The target is a DUF4333 domain-containing protein from Kibdelosporangium aridum, represented by a sequence that may be just one domain of it. The binding site is an exposed strand and its neighbouring loops, a surface rich in acidic side chains. The binder is a 120-residue nanobody.

Target sequence: MRWVLPLLLLMAACSNSTDGVPTPAPETEEKVLDGRNVEDGVKRILNERYSDNAESVTCPDDQPVKVGHTFTCDVTVSGEQRKVTITVRSEENAEYEVSQPQ

Starting nanobody: QVQLQESGGGLVQPGGSLRLSCAASGSLDGLIEMGWYRQTPGNQRELVATITVGGSTNYADSLKGRFTISRENAENTVYLQMNSLKPEDTAIYYCKYKLPVNSGASVIYWGQGTQVTVSS

Computed backbone of the complex, before any changes:
Amino acid sequence: MRWVLPLLLLMAACSNSTDGVPTPAPETEEKVLDGRNVEDGVKRILNERYSDNAESVTCPDDQPVKVGHTFTCDVTVSGEQRKVTITVRSEENAEYEVSQPQ
Amino acid sequence: QVQLQESGGGLVQPGGSLRLSCAASGSLDGLIEMGWYRQTPGNQRELVATITVGGSTNYADSLKGRFTISRENAENTVYLQMNSLKPEDTAIYYCKYKLPVNSGASVIYWGQGTQVTVSS
């Protein structure tokens, strides 16, 4: 069970140590993509959708799982160094789209 | 779910030493990695050191030999020993714990940070 923030705006002088914390410090936790899993997934997608000569894929680790977040991976396709852009599309399943190599 | 508390920061003279500690509370099932990062105003957090659950370490190149990351085995605490401190080491130091979630993703937990100031 996740942290349940109880409702209310009763911020005035309630010194209960339980439900009186309306805002935790920012960035106490973040969901991220495992870079190695992304590399494997990108390689599979490139081979299935494009030329199937994706020889290596290098992606940054720990990219935030936020809808609309983008980042780039370096790929070698048919002996040429190219880049793909990854766009996160779903937080629930950590799904992303892979661009055509450029 | 997991909360981290850093300690051990403070003011120190150049050439001095500090030992940072990071205690974790909560469930750490499947823990992958722990680490220390630091941040100066206006800059992104930068790597200081990481240690995997298997004991493999990684350091920022410029800090190798001066800083040592360690952990107590299953004690939920990671340490950073900082020796030969320099003014450029002045920063807020954050500990990081990385745990898996389903679907090829992980969750990163950050501490609130501890200030280290190196000044004569």

Numbering is sequential along each chain and follows no antibody scheme. The nanobody's third hypervariable loop, CDR3, lies along the target strand and pairs with it backbone to backbone. Binder residues 104, 106 and 108, with framework residue 110, hydrogen bond to target Asp34, Val32, Glu30 and Thr28 respectively. Binder Lys96 forms a salt bridge with target Asp62, and Lys98 with both Asp61 and Asp62.

Every structure and outcome here is a computational prediction, not a laboratory measurement. Each round mutates the binder and compares it with the reference, the best design so far.

## Round 1: Positions 106 and 109

Aspartate goes in place of Ser106, which pairs with target Val32 and hydrogen bonds to Asp34, and methionine in place of Tyr109, which rests against target Glu29. Once these mutations are adopted, the binder is predicted to bind far more loosely. No reliable pose emerges. Repulsion from Asp34 is plausible, although either mutation could be responsible.

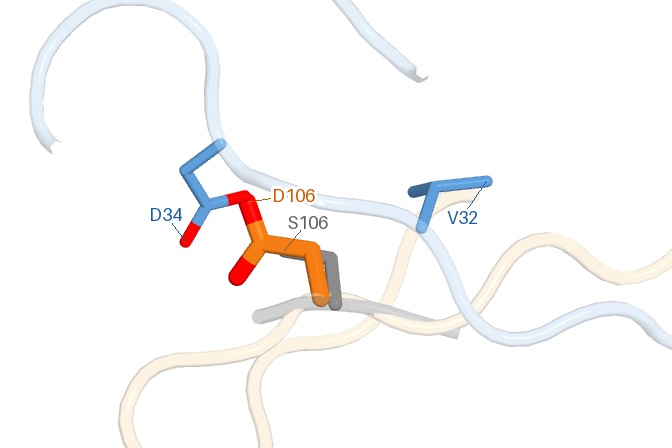
Aspartate in place of Ser106, overlaid on the earlier pose near target Val32 and Asp34, with the old side chain gray, the new one orange and target residues blue. Throughout, dashed lines are the polar contacts of just the one model drawn; the description keeps to bonds found in a majority of the models.

## Round 2: Positions 105 and 107

Asparagine replaces Ala105, which touches target Lys31, and tyrosine replaces Val107, which touches target Glu29. Owing to this pair, the modelled complex weakens greatly, and its arrangement becomes uncertain. Added polarity at 105 or bulk at 107 may disturb the strand pairing.

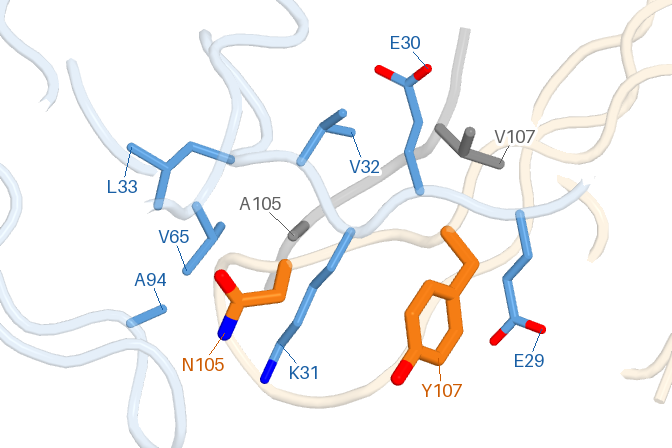
Asparagine at 105 and tyrosine at 107, near target Glu29, Lys31 and Leu33.

## Round 3: Position 103

Ser103 only grazes target Asn93 and Ala94. Were the binder to take aspartate in its place, the expected result would be essentially no change in binding. Aspartate brushes Asn93, and binder Ser106 loses its hydrogen bond to target Asp34. Position 103 seems peripheral enough to tolerate the charge. The starting design remains the reference.

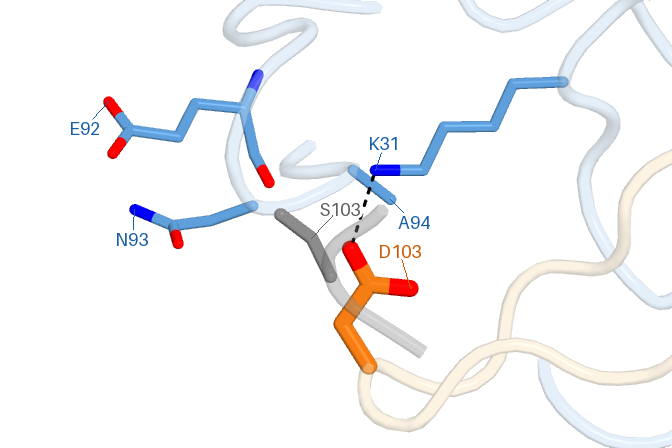
Aspartate in place of Ser106's near neighbour Ser103, beside target Asn93 and Ala94.

## Round 4: Position 106

Methionine goes in place of Ser106, the partner of target Val32 and Asp34. The prediction is a poorer binder than the reference. Methionine keeps the backbone bond to Val32 and lies against Asp34 without hydrogen bonding to it. Binder Gly104 also loses its backbone bond to Asp34, so the cost may lie in a frayed end to the strand pairing.

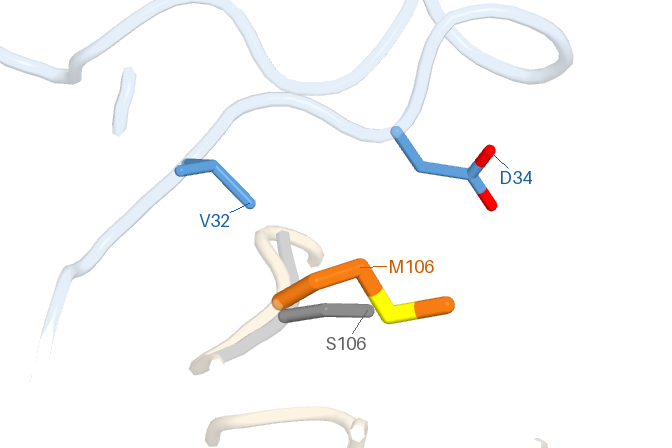
Methionine in place of Ser106, with target Val32 and Asp34.

## Round 5: Positions 104 and 109

Leucine replaces Gly104, whose backbone binds target Asp34, and isoleucine replaces Tyr109, which lies on target Glu29. With both adopted, predicted binding is looser. Leucine keeps the backbone bond and reaches target Ala94, while binder Ser103 gains a hydrogen bond to target Asn37. Isoleucine, however, only skims Thr28 and Glu29. Losing the ring's broad contact may outweigh the gains.

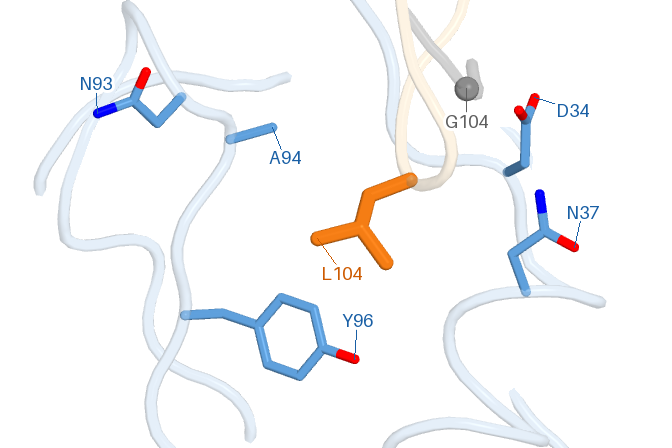
Leucine in place of Gly104, near target Asp34, Asn37 and Ala94.

## Round 6: Position 106

Glycine in place of Ser106 removes the side chain that hydrogen bonds to target Asp34, at a position whose backbone pairs with Val32. Owing to this mutation, the computed complex weakens sharply, with no dependable pose. Glycine's flexibility probably makes the extended strand harder to hold.

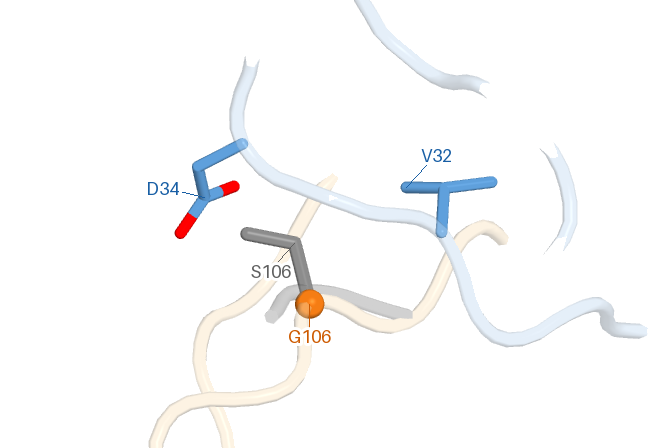
Glycine in place of Ser106, overlaid on the earlier pose beside target Val32 and Asp34.

## Round 7: Positions 101 and 109

Val101 lightly touches target Lys31, and Tyr109 rests on target Glu29. With methionine and phenylalanine in their respective places, the binder would be expected to bind about as before. Methionine makes fuller contact with Lys31, and phenylalanine stays against Glu29, suggesting that the tyrosine hydroxyl is dispensable. Neither mutation is kept.

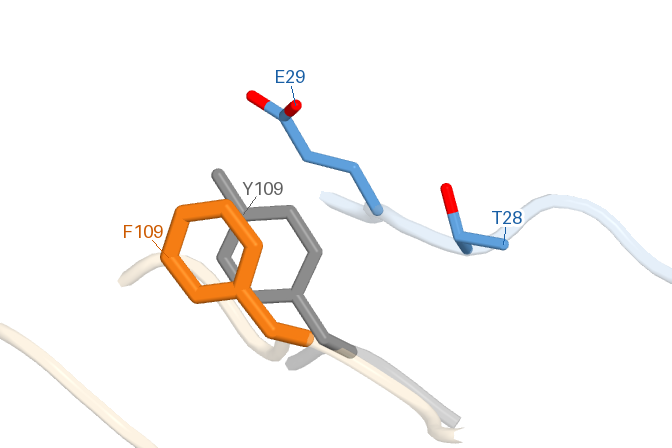
Phenylalanine in place of Tyr109, beside target Thr28 and Glu29.

## Round 8: Position 105

Valine goes in place of Ala105, which sits against target Lys31. The prediction is a far better binder than the reference. Position 105 now makes a hydrogen bond to target Asp34 involving the backbone. Valine branches at its beta carbon and favors extended conformations, so it may steady the paired strand. This variant becomes the reference.

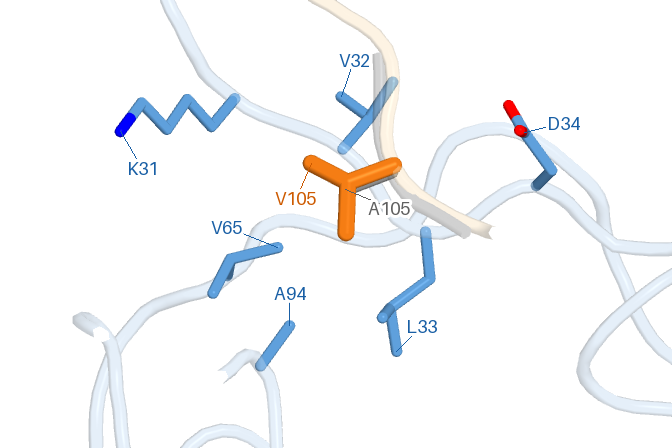
Valine in place of Ala105, near target Lys31, Leu33 and Asp34.

## Round 9: Position 109

Proline replaces Tyr109, the residue lying on target Glu29. Once it is adopted, modelled binding is much looser, and no pose can be trusted. Proline removes the aromatic ring and a backbone NH, and probably distorts the strand between the paired residues 108 and 110.

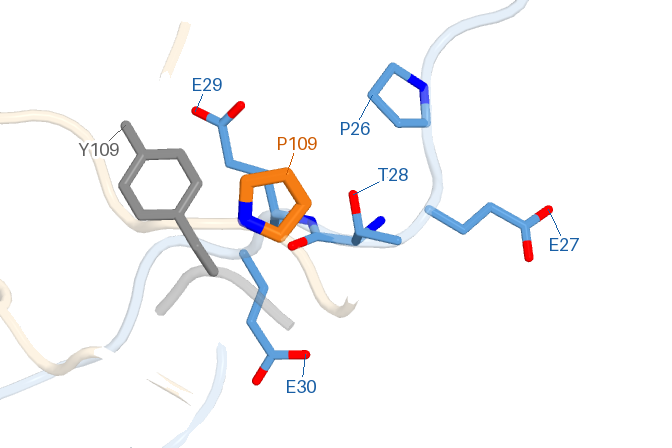
Proline in place of Tyr109, overlaid on the earlier pose along target Thr28, Glu29 and Glu30.

## Round 10: Positions 32, 52, 105 and 108

Valine replaces binder Ile32 in CDR1 and alanine replaces Thr52 in CDR2, neither a steady contact. Alanine also replaces Val105, which bonds to target Asp34, and serine replaces Ile108, which pairs with target Glu30 and packs against Val32 and Asp62. Owing to these mutations, the predicted complex weakens greatly and lacks a settled pose. Reversing round 8 probably contributes, as may the loss of nonpolar packing at 108.

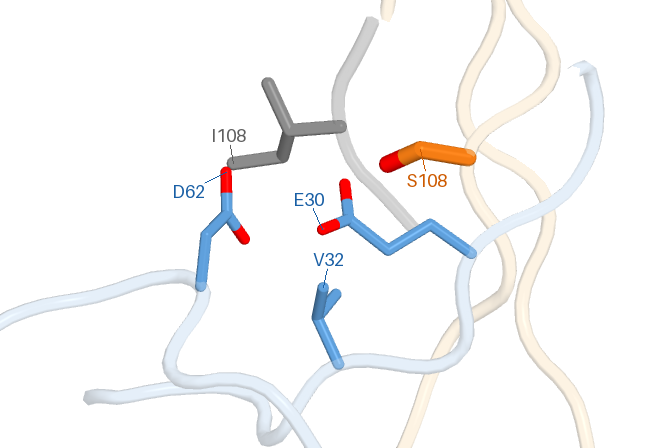
Serine in place of Ile108, with target Glu30, Val32 and Asp62.

## Round 11: Positions 103 and 104

Ser103 now grazes target Asn37, while Gly104 pairs with target Asp34. Were the binder to take arginine at 103 and alanine at 104, the predicted result would be improved binding. Arginine brushes Asp34 and Asn37, alanine keeps the backbone bond, and binder Lys98 settles against target Asp62. Binder Val105 and Ser106 lose their hydrogen bonds to Asp34, so the contacts alone do not explain the gain. Positive charge near an acidic surface, or a stiffer loop, may help. Both mutations enter the reference.

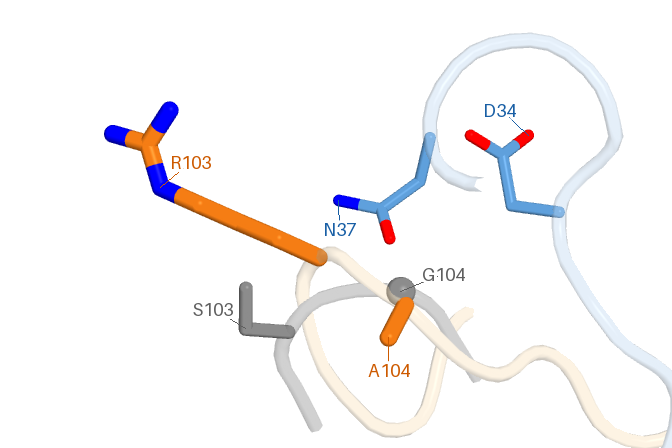
Arginine at 103 and alanine at 104, beside target Asp34 and Asn37.

## Round 12: Positions 98 and 105

Valine goes in place of Lys98, which bridges to target Asp61 and Asp62, and aspartate in place of Val105, now resting on target Lys31. The computed outcome is a far poorer binder. The pose shifts, leaving valine barely in reach of target Asp34 and Arg36, and aspartate of Asn37. The salt bridges are gone, and both mutations make the loop more negative, which probably suits this acidic site badly.

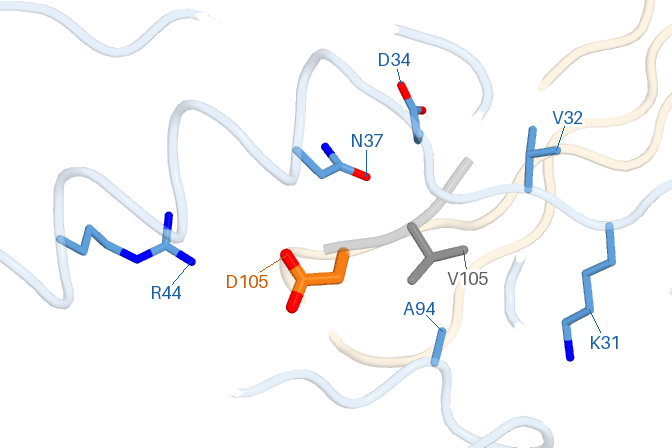
Aspartate in place of Val105, near target Lys31, Asp34 and Asn37.

## Round 13: Positions 107 and 108

Histidine replaces Val107, which lightly touches target residues 29 to 31. Asparagine replaces Ile108, which pairs with target Glu30 and covers Val32 and Asp62. With these adopted, the binder is expected to bind much more loosely. Histidine hydrogen bonds to Glu29, and asparagine to Glu30 and Asp62, but position 108 no longer packs against Val32, nor binder Lys98 against Asp62. Surface hydrogen bonds compete with water and may be poor compensation for nonpolar packing.

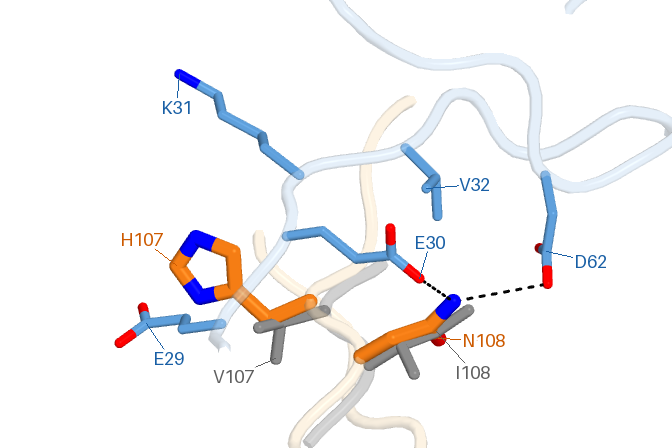
Histidine at 107 and asparagine at 108, with target Glu29, Glu30, Val32 and Asp62.

## Round 14: Positions 98, 104, 106 and 108

Arginine replaces Lys98, the partner of target Asp61 and Asp62. Histidine, tyrosine and methionine replace Ala104, Ser106 and Ile108, which pair with target Asp34, Val32 and Glu30. Owing to this set, the modelled complex weakens considerably. Arginine bridges only to Asp62, yet the backbone pairing survives, methionine packs as isoleucine did, and histidine and tyrosine add hydrogen bonds to Asn37 and Asp34. These contacts do not explain so large a loss.

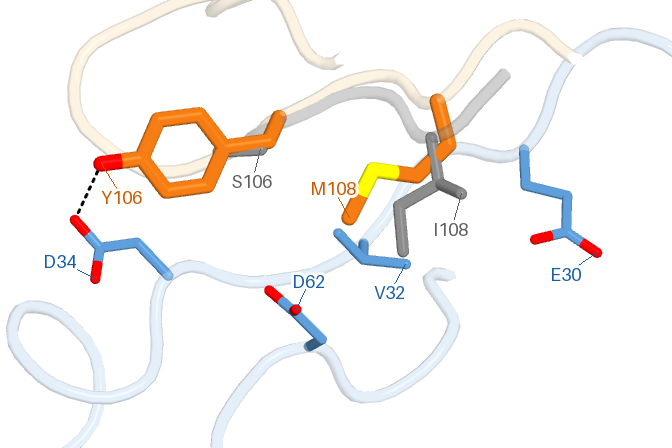
Tyrosine at 106 and methionine at 108, facing target Glu30, Val32, Asp34 and Asp62.

## Round 15: Positions 98, 105, 106 and 109

Lys98 binds target Asp61 and Asp62, while Val105, Ser106 and Tyr109 meet target Lys31, Val32 and Glu29. Were arginine, asparagine, glutamate and aspartate to take their respective places, the predicted result would be a large loss of binding. No convincing pose is found. Repulsion between the new carboxylates and the acidic target is a likely contributor.

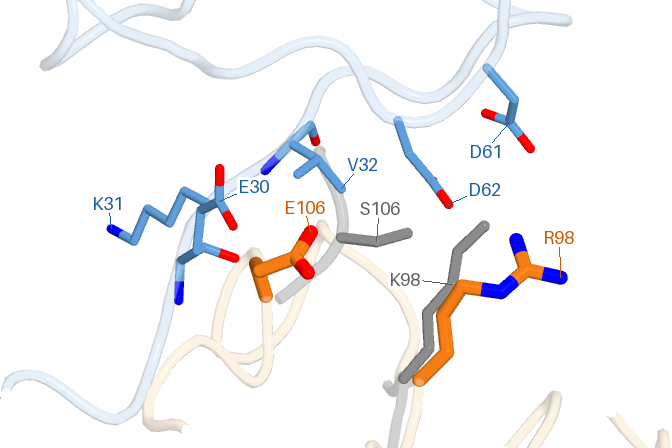
Arginine at 98 and glutamate at 106, overlaid on the earlier pose near target Val32, Asp61 and Asp62.

## Round 16: Positions 29, 100, 104 and 106

Serine replaces binder Asp29 in CDR1 and arginine replaces Pro100, neither in steady contact with the target. Methionine and phenylalanine replace Ala104 and Ser106, which pair with target Asp34 and Val32. The prediction is a better binder than the reference. Arg100 forms a salt bridge with Asp34, Met104 lies against Asn37 and Ala94, and Phe106 covers Val32 and Asp34, with the backbone pairing intact. Ser29 stays clear of the target, and binder Lys98 loses its bridge to Asp61 and its packing against Asp62. Better charge matching and broader packing may both help, though no single mutation can be credited. All four are carried forward.

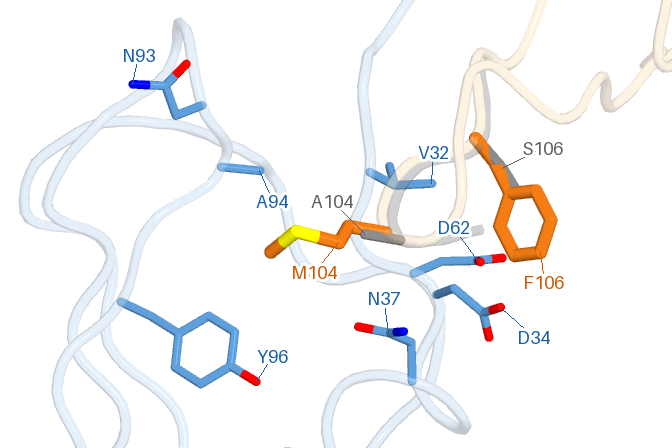
Methionine at 104 and phenylalanine at 106, near target Val32, Asp34, Asn37 and Ala94.

## Round 17: Positions 105 to 108

Aspartate, tryptophan, leucine and serine go in place of Val105, Phe106, Val107 and Ile108, which between them contact target Glu29 through Val32, and Asp34. Once these are adopted, predicted binding is far looser, with no well-defined pose. Every beta-branched residue in this stretch is lost, which may undermine both strand shape and packing.

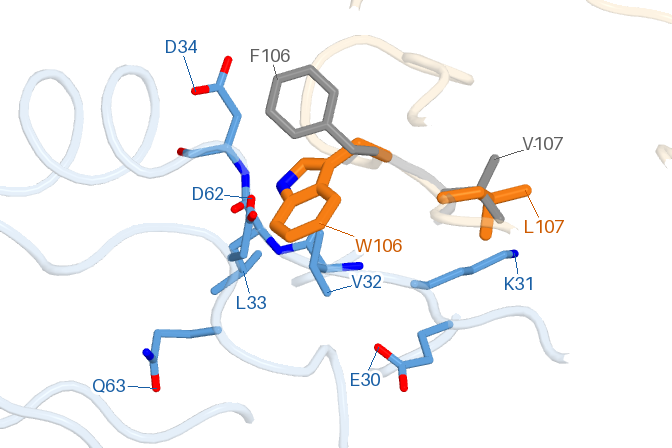
Tryptophan at 106 and leucine at 107, overlaid on the earlier pose near target Lys31, Val32 and Asp34.

## Round 18: Positions 96 and 106

Phenylalanine replaces Lys96, now only grazing target Asp62, and tryptophan replaces Phe106, which covers target Val32 and Asp34. Owing to this pair, the computed complex weakens greatly. Phe96 makes no lasting contact. Tryptophan keeps the earlier contacts and extends to Asp61 and Asp62, while binder Trp110 regains a hydrogen bond to target Glu30. The contacts leave the loss unexplained, though removing a positive charge or crowding the aspartates could matter.

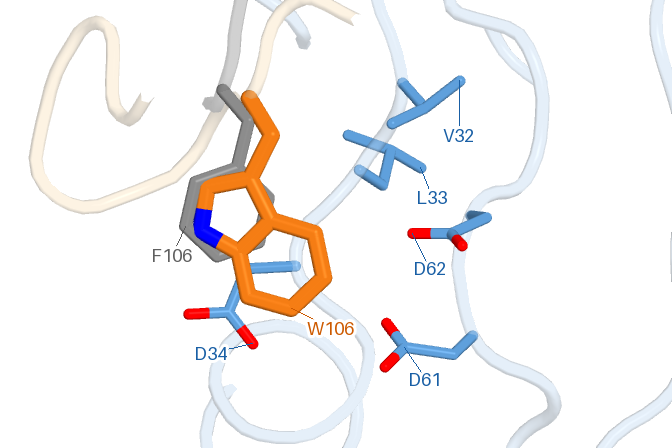
Tryptophan in place of Phe106, among target Val32, Asp34, Asp61 and Asp62.

## Round 19: Positions 98, 103, 106 and 109

Lys98 bridges to target Asp62, Arg103 hydrogen bonds to Asn37, Phe106 covers Val32 and Asp34, and Tyr109 lies on Glu29. With asparagine, glutamine, threonine and aspartate in their respective places, the binder would be expected to lose much of its affinity. The pose is unresolved, probably because positive charge and aromatic packing are removed together.

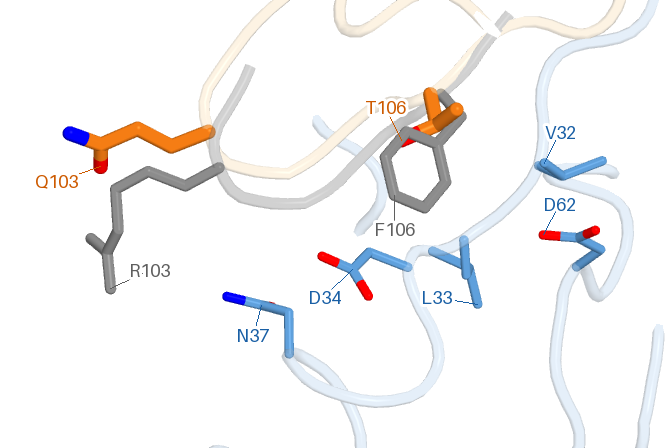
Glutamine at 103 and threonine at 106, overlaid on the earlier pose near target Val32, Asp34 and Asn37.

## What the predictions favor

The best design is the reference from round 16, with a confidently modelled interface and predicted binding far better than at the start. It carries the new residues Ser29, Arg100, Arg103, Met104, Val105 and Phe106.

Final nanobody: QVQLQESGGGLVQPGGSLRLSCAASGSLSGLIEMGWYRQTPGNQRELVATITVGGSTNYADSLKGRFTISRENAENTVYLQMNSLKPEDTAIYYCKYKLRVNRMVFVIYWGQGTQVTVSS

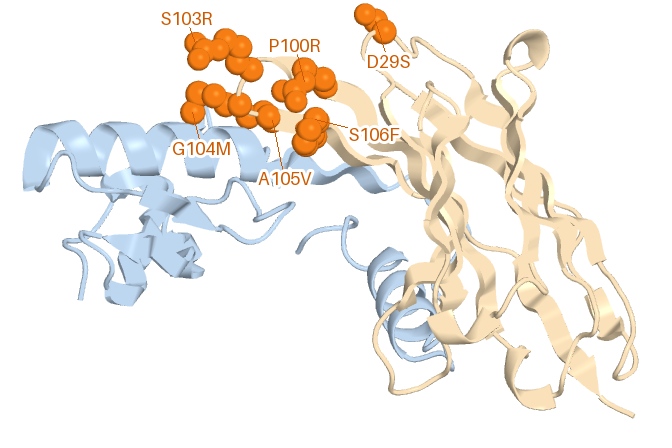
The final complex, with the target pale blue, the binder pale orange and side chains that differ from the start as orange spheres.

The predictions favor an extended binder strand whose residues 104, 106, 108 and 110 pair with the backbone of target Asp34, Val32, Glu30 and Thr28. Its side chains are best largely nonpolar: methionine at 104 against target Asn37 and Ala94, valine at 105 against Lys31, phenylalanine at 106 and isoleucine at 108 over Val32, and valine at 107 with an aromatic ring at 109 against Glu29. Positive residues complement the acidic surroundings, with binder Lys98 meeting target Asp62, Arg100 meeting Asp34, and Arg103 beside Asn37. Of the adopted mutations, only valine at 105 is supported by a test on its own.

The predictions disfavor glycine at 106 and proline at 109, and methionine at 106 also falls short when tried alone. Evidence from combined mutations argues against acidic residues at 105, 106 or 109, polar residues at 108, tryptophan at 106 and replacing Lys98. Extra contacts do not guarantee a better prediction, and they appear to help only when strand pairing, nonpolar packing and charge complementarity are preserved.